The target is the bacterial nucleoside diphosphate kinase regulator.

Target sequence: MTNRTIHITAPDMERLRTLIADLGGGPRGGGGGGSGDDRDRPYLAVLTTELARAVVVGQDEIPPDVVTMNSRVRLRDGRRTWIMTLVFPENADPEEGCISVLAPLGAAILGCRVGQSVRFRVPGGEERSCDILNILYQPEAAGDLHL

Starting minibinder: SEELAKEIFEMAEEVVDLGAMSPVMLYTIPELGPRGLLFFLQRLYPTIQRKLREAEEGTSPEIKTEEERLQAIENYKKGLIIVKKMIAIAKEMV

The predicted pose of the binder on its target:
């Protein structure tokens, strides 16, 4: 199974590493078996692995066709198109279309480019895929650098 | 359990196919813990009830024909039945 190279801005990488550390999902060992409110986050390990392989770039250097944190993205899953915003977990909001980077789809699209297809697992282990059709808003391209 | 989570996700896919829930809501479900899932479903149920009332009253802006309206009413009623079952399952997970 071959992982794609992904590109992540330096500020996003720093904040994502802090998030992962605070959740205790890595090799820190601080969480033990008692991660009660988040024990069903099997995708934290996937995100950790993807970040370890990512190419870190400056906010000025990230291409506008790369999905960054807080980007608004149009996707297609084979039956229909729809729009999501990729957010940090504290801003997750299903009714507003805001999907956490800790969700399977969120972890799969971070750092990917327009035109790529991403694969992710849903409950039960079945694989799904989505096509990244276009980015409607990328904070870096819009000059919104303090999100 | 993983088997219950799979069942919930598959039922949610059916609710999306009926037009009673958006695709973005579907893909937030795997992130939710059992309590978050229950809270989400308990809010979804009255949202679908409101959409059903709007279809019944002819006040839905996206419905253009009587045939579409009658189909939407049937679909929202089916969606409510499915979401009620999902709530029962989510309570077992909590």
């Amino acid at each position: 199974m071959t992982n794609r190279t992904i590109h992540i801005t330096a500020p996003d990488m720093e904040r994502l590493r802090t998030l992962i550390a605070d959740l205790g999902g890595g090799p820190r060992g601080g969480g033990g078996g008692g991660s009660g409110d988040d024990r069903d986050r099997p995708y934290l390990a996937v995100l950790t692995t993807e970040l370890a392989r990512a190419v870190v770039v400056g906010q000025d250097e990230i291409p506008p066709d790369v999905v960054t944190m807080n980007s608004r993205v149009r996707l297609r899953d084979g039956r229909r198109t729809w729009i999501m915003t990729l957010v940090f977990p504290e801003n997750a909001d299903p009714e507003e279309g805001c999907i956490s980077v800790l969700a399977p789809l969120g972890a799969a699209i971070l750092g990917c480019r327009v035109g790529q297809s991403v694969r992710f697992r849903v409950p039960g282990g079945e694989e799904r895929s989505c096509d990244i059709l276009n980015i409607l808003y990328q904070p870096e391209a819009a000059g919104d650098l303090h999100l | 359990s993983e088997e219950l989570a799979k069942e919930i996700f598959e039922m949610a896919e059916e609710v999306v196919d009926l037009g009673a829930m958006s695709p973005v809501m579907l893909y937030t479900i795997p992130e939710l813990g059992p309590r978050g899932l229950l809270f989400f479903l308990q809010r979804l149920y009255p949202t679908i009830q409101r959409k059903l009332r709007e279809a019944e009253e002819g006040t839905s802006p996206e419905i253009k024909t009587e045939e579409e309206r009658l189909q939407a009413i049937e679909n929202y009623k089916k969606g409510l039945i499915i979401v009620k079952k999902m709530i029962a399952i989510a309570k077992e997970m909590v």

All structures and binding outcomes here are predicted by computer rather than measured.

Q: What is the expected binding outcome of R43Y, made in helix 3 of the starting binder?

A: Probably unchanged binding. The binder's Arg43 forms a salt bridge with Glu95, in a target loop. Tyrosine instead hydrogen bonds to that glutamate and packs against it, while the binder's Met25 loses contact with the target's Pro94. The gains and losses seem to cancel. The starting design remains the template, the best so far, on which the next change is made.

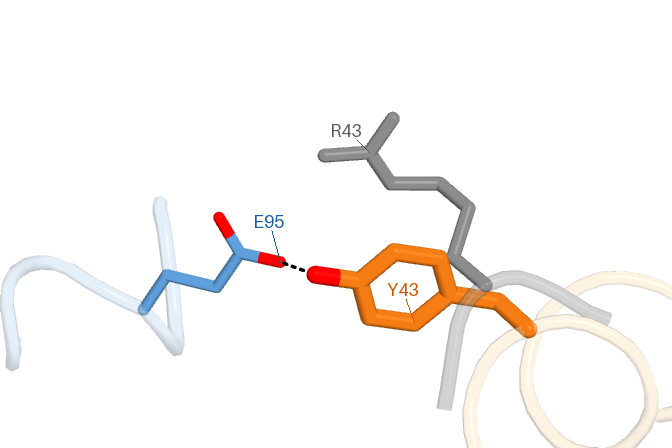
R43Y beside the target's Glu95, with the old side chain gray, the new one orange and target residues blue. Only one of the repeated predictions is pictured each time, with dashes for its possible hydrogen bonds; the description keeps to bonds found in a majority of the models.

Q: Is the effect of F40L, in helix 3, on affinity positive, negative, or null?

A: Positive, by prediction. The binder's Phe40 rests against the target's Pro94, whereas the smaller leucine only grazes it. Reduced contact does not explain the gain, though leucine may let the neighbouring side chains settle more comfortably. This design becomes the template.

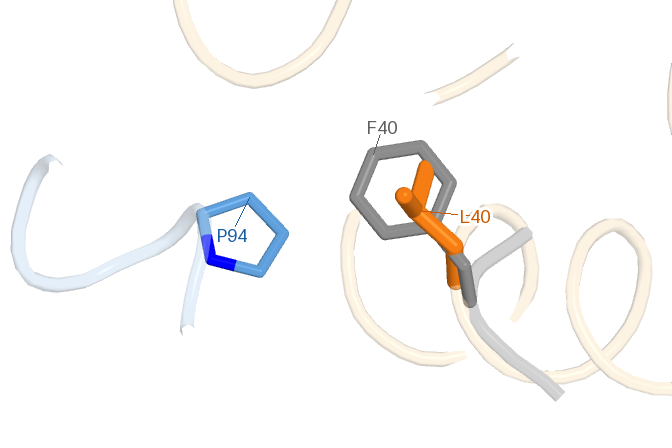
F40L with the target's Pro94.

Q: Would you expect P46E, in helix 3, to destabilise the binder–target complex?

A: No, predicted stability stays about the same. Neither proline nor glutamate at binder position 46 makes lasting contact with the target, so the added charge has no evident partner there. The template keeps Pro46.

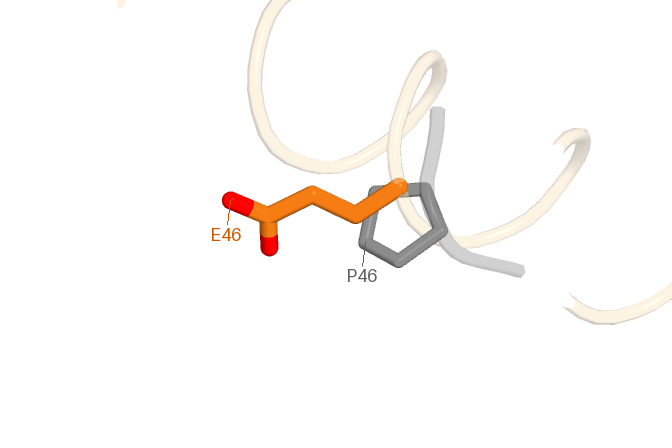
P46E, with no target residue near enough to be drawn.

Q: Would you expect L26F, in helix 2, to loosen this binder's hold on the target?

A: No, it is predicted to tighten it. The binder's Leu26 has no consistent target contact, while the larger phenylalanine just reaches the target's Arg80. The binder's Glu10 also ceases to sit close to the target's Glu126. Relief of that like-charge repulsion may matter as much as the ring's faint contact. Phe26 joins Leu40 in the template.

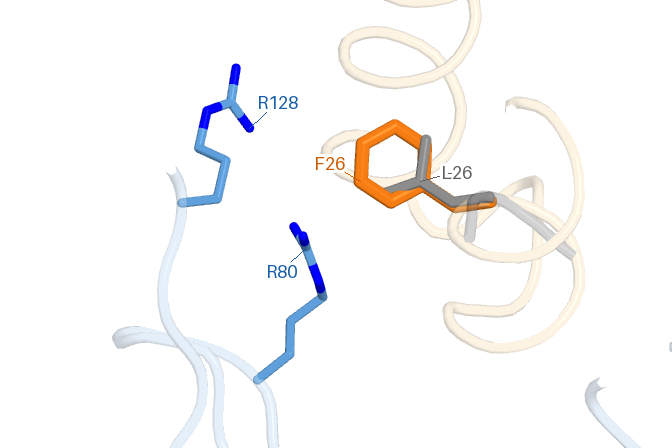
L26F with the target's Arg80 and Arg128.

Q: What is the expected binding outcome of F9L, in helix 1?

A: Probably much diminished binding. The binder's Phe9 lies against the target's Val122 and Pro123, and leucine still touches both. Nearby, the binder's Lys6 loses Pro123, while its Phe26 and Pro30 pick up the target's Arg128 and Val122, respectively. A broad aromatic face probably fits this nonpolar patch in a way that the shifted packing cannot replace. Phe9 stays.

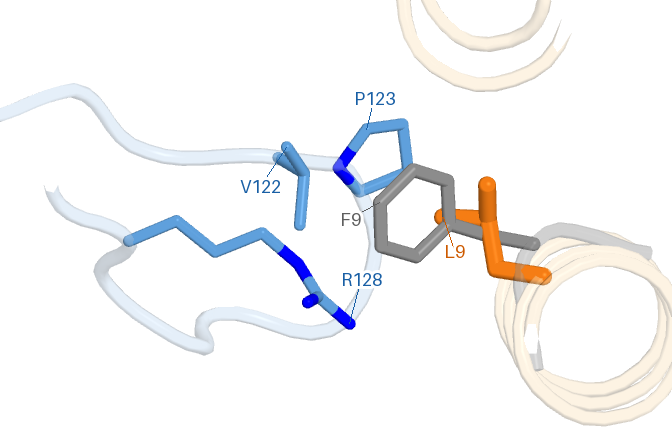
F9L with the target's Val122, Pro123 and Arg128.

Q: Is the effect of P23V, in helix 2, on affinity positive, negative, or null?

A: Strongly negative, as modelled. The binder's Pro23 sits against Trp82, on a target strand. With valine, no reliable bound arrangement emerges, so there are no new contacts to interpret. One possibility is that valine, which branches next to the backbone, is awkward this early in the helix. The template keeps Pro23.

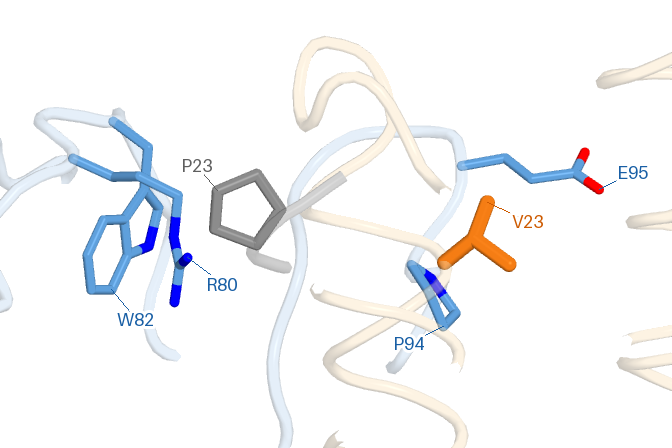
P23V laid onto the earlier design's pose, with the target's Arg80, Trp82, Pro94 and Glu95.

Q: Would you expect K6R, in helix 1, to destabilise the complex?

A: No, its stability likely stays the same. Lysine and arginine at binder position 6 both lie along the target's Pro123 and Gly124. Each offers a long, flexible chain with a positive tip, which appears to serve this loop equally well. Lys6 is retained.

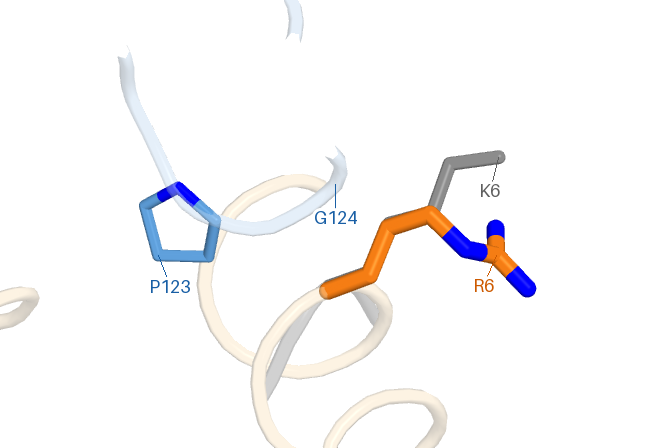
K6R with the target's Pro123 and Gly124.

Q: Would you expect M25F, in helix 2, to loosen the binder's hold?

A: No, the predicted hold is essentially unchanged. The binder's Met25 leans on the target's Pro94, and phenylalanine does likewise. Either nonpolar side chain seems adequate, and the ring finds no additional partner. Met25 stays.

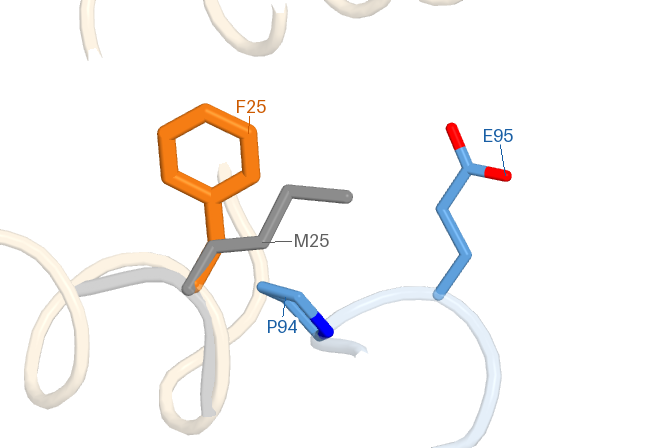
M25F with the target's Pro94 and Glu95.

Q: What is the expected binding outcome of F9E, in helix 1?

A: Probably far weaker binding. Glutamate at binder position 9 keeps the contact with the target's Val122 and forms a salt bridge with Arg128, but gives up Pro123. The binder's Lys6 also loses Pro123, its Asp17 loses a salt bridge to the target's Arg79, and its Glu13 comes close to the like-charged target Glu126. The binder's Phe26 gains contact with Arg128. As with leucine, the new contacts apparently cannot compensate for the missing ring, so Phe9 remains.

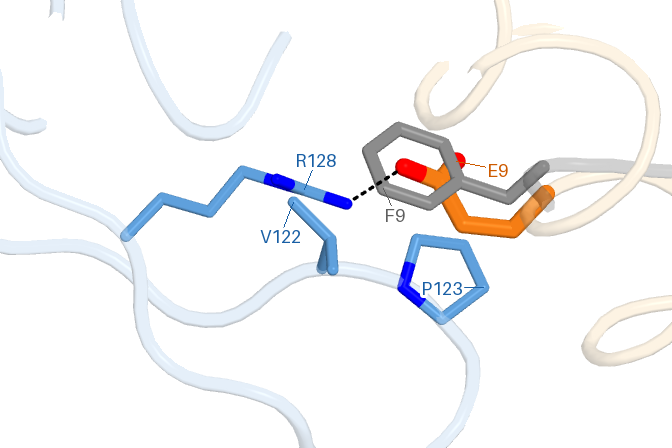
F9E with the target's Val122, Pro123 and Arg128.

Q: Is the effect of P23E, in helix 2, on affinity positive, negative, or null?

A: Null, or nearly so, by prediction. Glutamate preserves the packing of binder position 23 on the target's Trp82 and adds a salt bridge to Arg80. Meanwhile, the binder's Val16 loses contact with Arg80 and its Asp17 loses the bridge to the target's Arg79, perhaps offsetting the gain. Proline is therefore not essential here, which suggests that valine's trouble lies in its own shape. The template keeps Pro23.

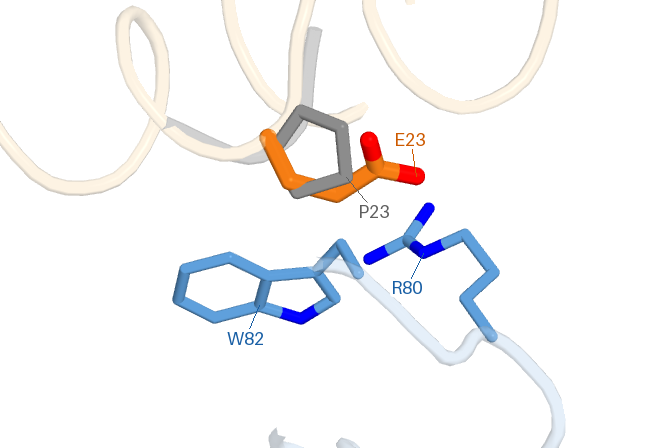
P23E with the target's Arg80 and Trp82.

Q: Would you expect Y27L, in helix 2, to destabilise the complex?

A: Yes, it is likely destabilised by a wide margin. The binder's Tyr27 packs among the target's Trp82, Leu105 and Phe120, and touches and hydrogen bonds to Asp77. Leucine keeps the nonpolar partners but loses Asp77, and the binder's Val24 slips off the target's Pro94. A shorter side chain without a hydroxyl probably both underfills the pocket and leaves its acidic group unpaired. Tyr27 stays.

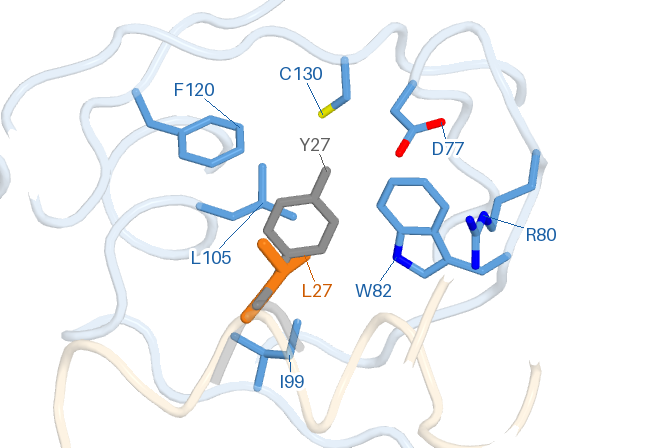
Y27L with target residues including Asp77, Trp82, Leu105 and Phe120.

Q: Would you expect Y27F, in helix 2, to loosen the binder's hold?

A: Yes, it is predicted to loosen, though less than with leucine. This change removes only the hydroxyl of the binder's Tyr27. The ring still meets the target's Trp82, Leu105 and Phe120, but the link to Asp77 disappears, as does the bridge from the binder's Asp17 to the target's Arg79. Together, the two designs suggest that ring and hydroxyl each contribute. The template keeps tyrosine.

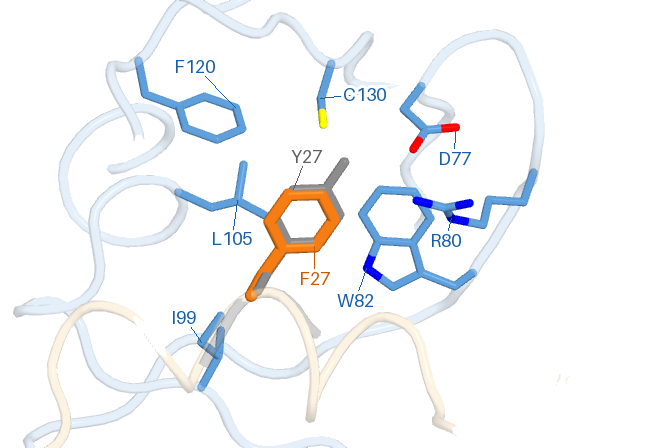
Y27F with target residues including Asp77, Trp82, Leu105 and Phe120.

Q: What is the expected binding outcome of E2T, in helix 1?

A: Probably unchanged binding. The binder's Glu2 only brushes the target's Gly124 and Gly125, and the shorter threonine makes no persistent contact. So marginal a touch appears to be worth little. Glu2 is kept.

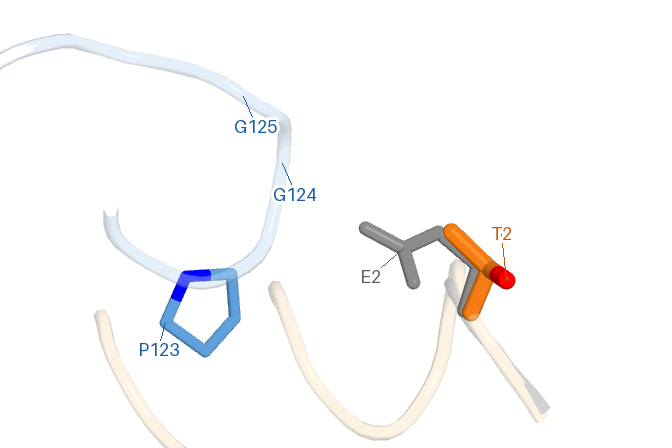
E2T with the target's Pro123, Gly124 and Gly125.

Q: Is the effect of V24I, in helix 2, on affinity positive, negative, or null?

A: Negative, as computed. The binder's Val24 nestles against the target's Trp82, Met84, Pro94, Gly97 and Ile99. Isoleucine is larger by a methylene group, yet loses Met84 while keeping the others. The site may be too confined to seat the extra bulk well. The template retains Val24.

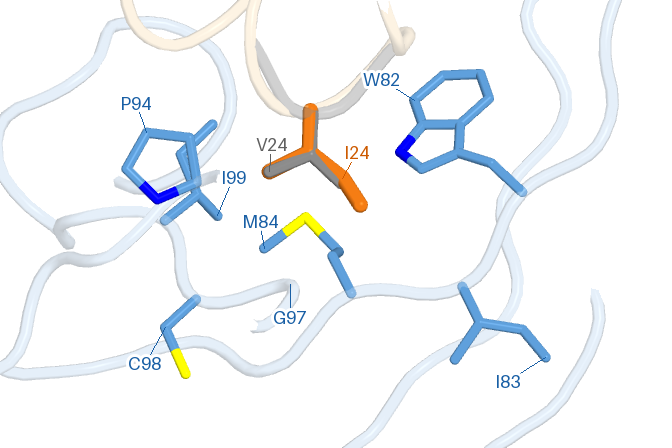
V24I with target residues including Trp82, Met84, Pro94, Gly97 and Ile99.

Q: Would you expect V24T, in helix 2, to destabilise the complex?

A: No, the complex is likely stabilised. Threonine has nearly valine's shape, with a hydroxyl replacing a methyl. At binder position 24 it keeps the target's Pro94, Gly97 and Ile99 but no longer packs on Trp82 or Met84. No new hydrogen bond to the target appears, so the contacts leave the gain unexplained. Given the isoleucine result, a compact, partly polar side chain may suit this spot where strands meet a loop. Thr24 enters the template.

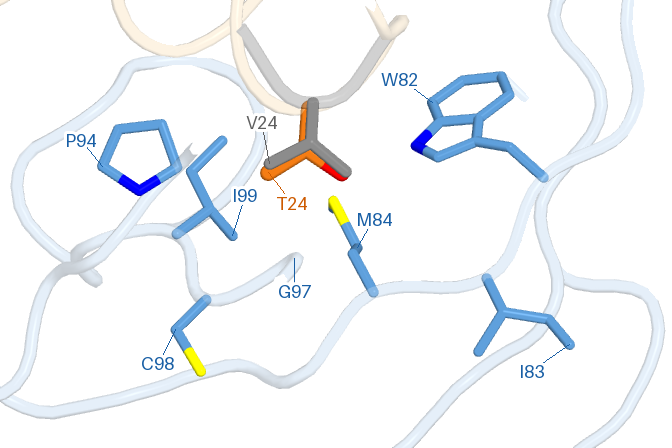
V24T with target residues including Trp82, Met84, Pro94, Gly97 and Ile99.

Q: Would you expect P30M, in helix 2, to loosen the binder's hold?

A: Yes, the modelled hold loosens greatly. The binder's Pro30 fits among the target's Tyr43, Pro104 and Pro123. Methionine keeps both prolines and reaches the target's Val122 but loses Tyr43, while the binder's Phe9 gains contact with the target's Arg128. Proline's compact ring, or the backbone shape it imposes, probably matters more than added reach. Pro30 stays.

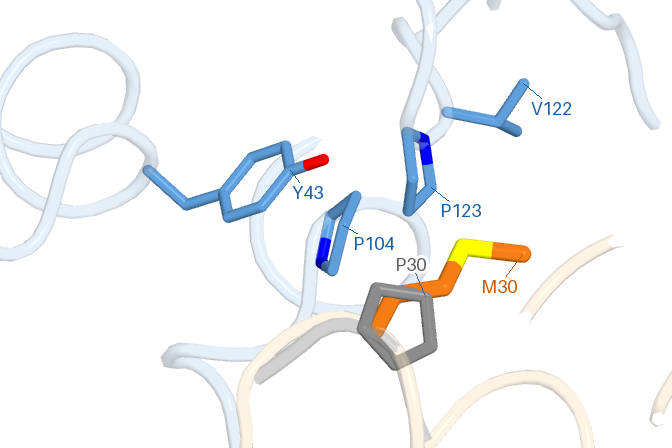
P30M with the target's Tyr43, Pro104, Val122 and Pro123.

Q: What is the expected binding outcome of P30L, in helix 2?

A: Probably sharply diminished binding. Leucine at binder position 30 touches the target's Pro104 and Pro123 but, like methionine, loses Tyr43. The binder's Phe9 again picks up the target's Arg128. The repeated pattern suggests that a larger nonpolar side chain disturbs the fit, whether branched or not. The template keeps Pro30.

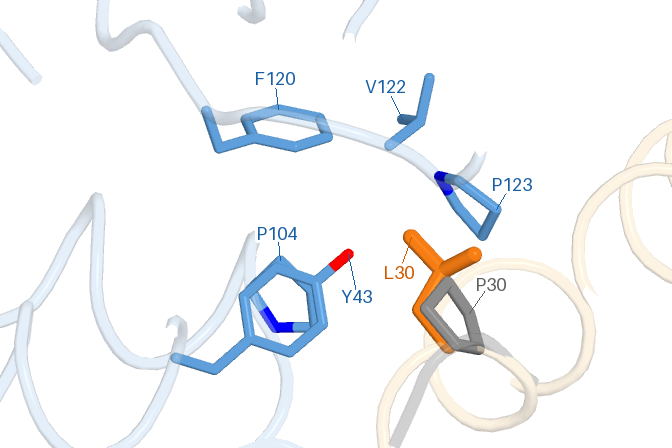
P30L with the target's Tyr43, Pro104, Phe120, Val122 and Pro123.

Q: Is the effect of A5N, in helix 1, on affinity positive, negative, or null?

A: Predicted to be about null. Alanine and asparagine at binder position 5 both only skim the target's Pro123, and the amide finds no hydrogen-bonding partner on the target. Ala5 remains.

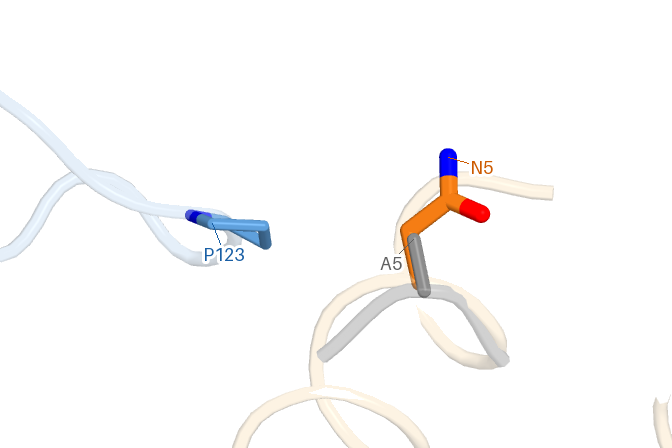
A5N with the target's Pro123.

The best design overall carries F40L, L26F and V24T. It is predicted to bind far better than the starting binder, with a confidently modelled interface.

Final sequence: SEELAKEIFEMAEEVVDLGAMSPTMFYTIPELGPRGLLFLLQRLYPTIQRKLREAEEGTSPEIKTEEERLQAIENYKKGLIIVKKMIAIAKEMV

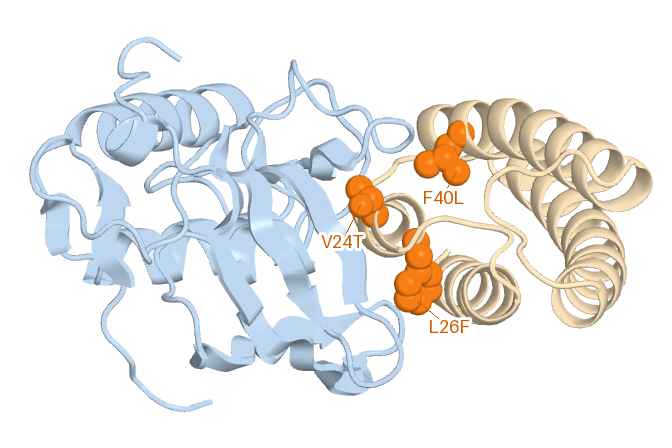
The final complex, with the target pale blue, the binder pale orange and side chains that differ from the start as orange spheres.

For this target, the predictions favor an interface carried by binder helices 1 and 2. Binder position 27 needs tyrosine, with its ring among the target's Trp82, Leu105 and Phe120 and its hydroxyl on Asp77. Position 9 does best with phenylalanine over the target's Val122 and Pro123, and position 30 with proline against the target's Tyr43, Pro104 and Pro123. Binder position 24 prefers compact, polar threonine, and position 23 accepts proline or glutamate against the target's Trp82. At the margins, the binder gains from phenylalanine at 26 and leucine at 40.

Around this core, the final model pairs the binder's Glu13 with the target's Arg128, its Asp17 with Arg79 and Arg80, and its Arg43 with Glu95, although tyrosine serves about as well at binder position 43. Binder positions 2, 5, 6, 25 and 46 also tolerate the changes tried.

The predictions argue against removing the binder's rings at 9 and 27 or its hydroxyl at 27, adding bulk at 24 or 30, and placing valine at 23. A new salt bridge brings no predicted gain in the designs where it displaces existing contacts.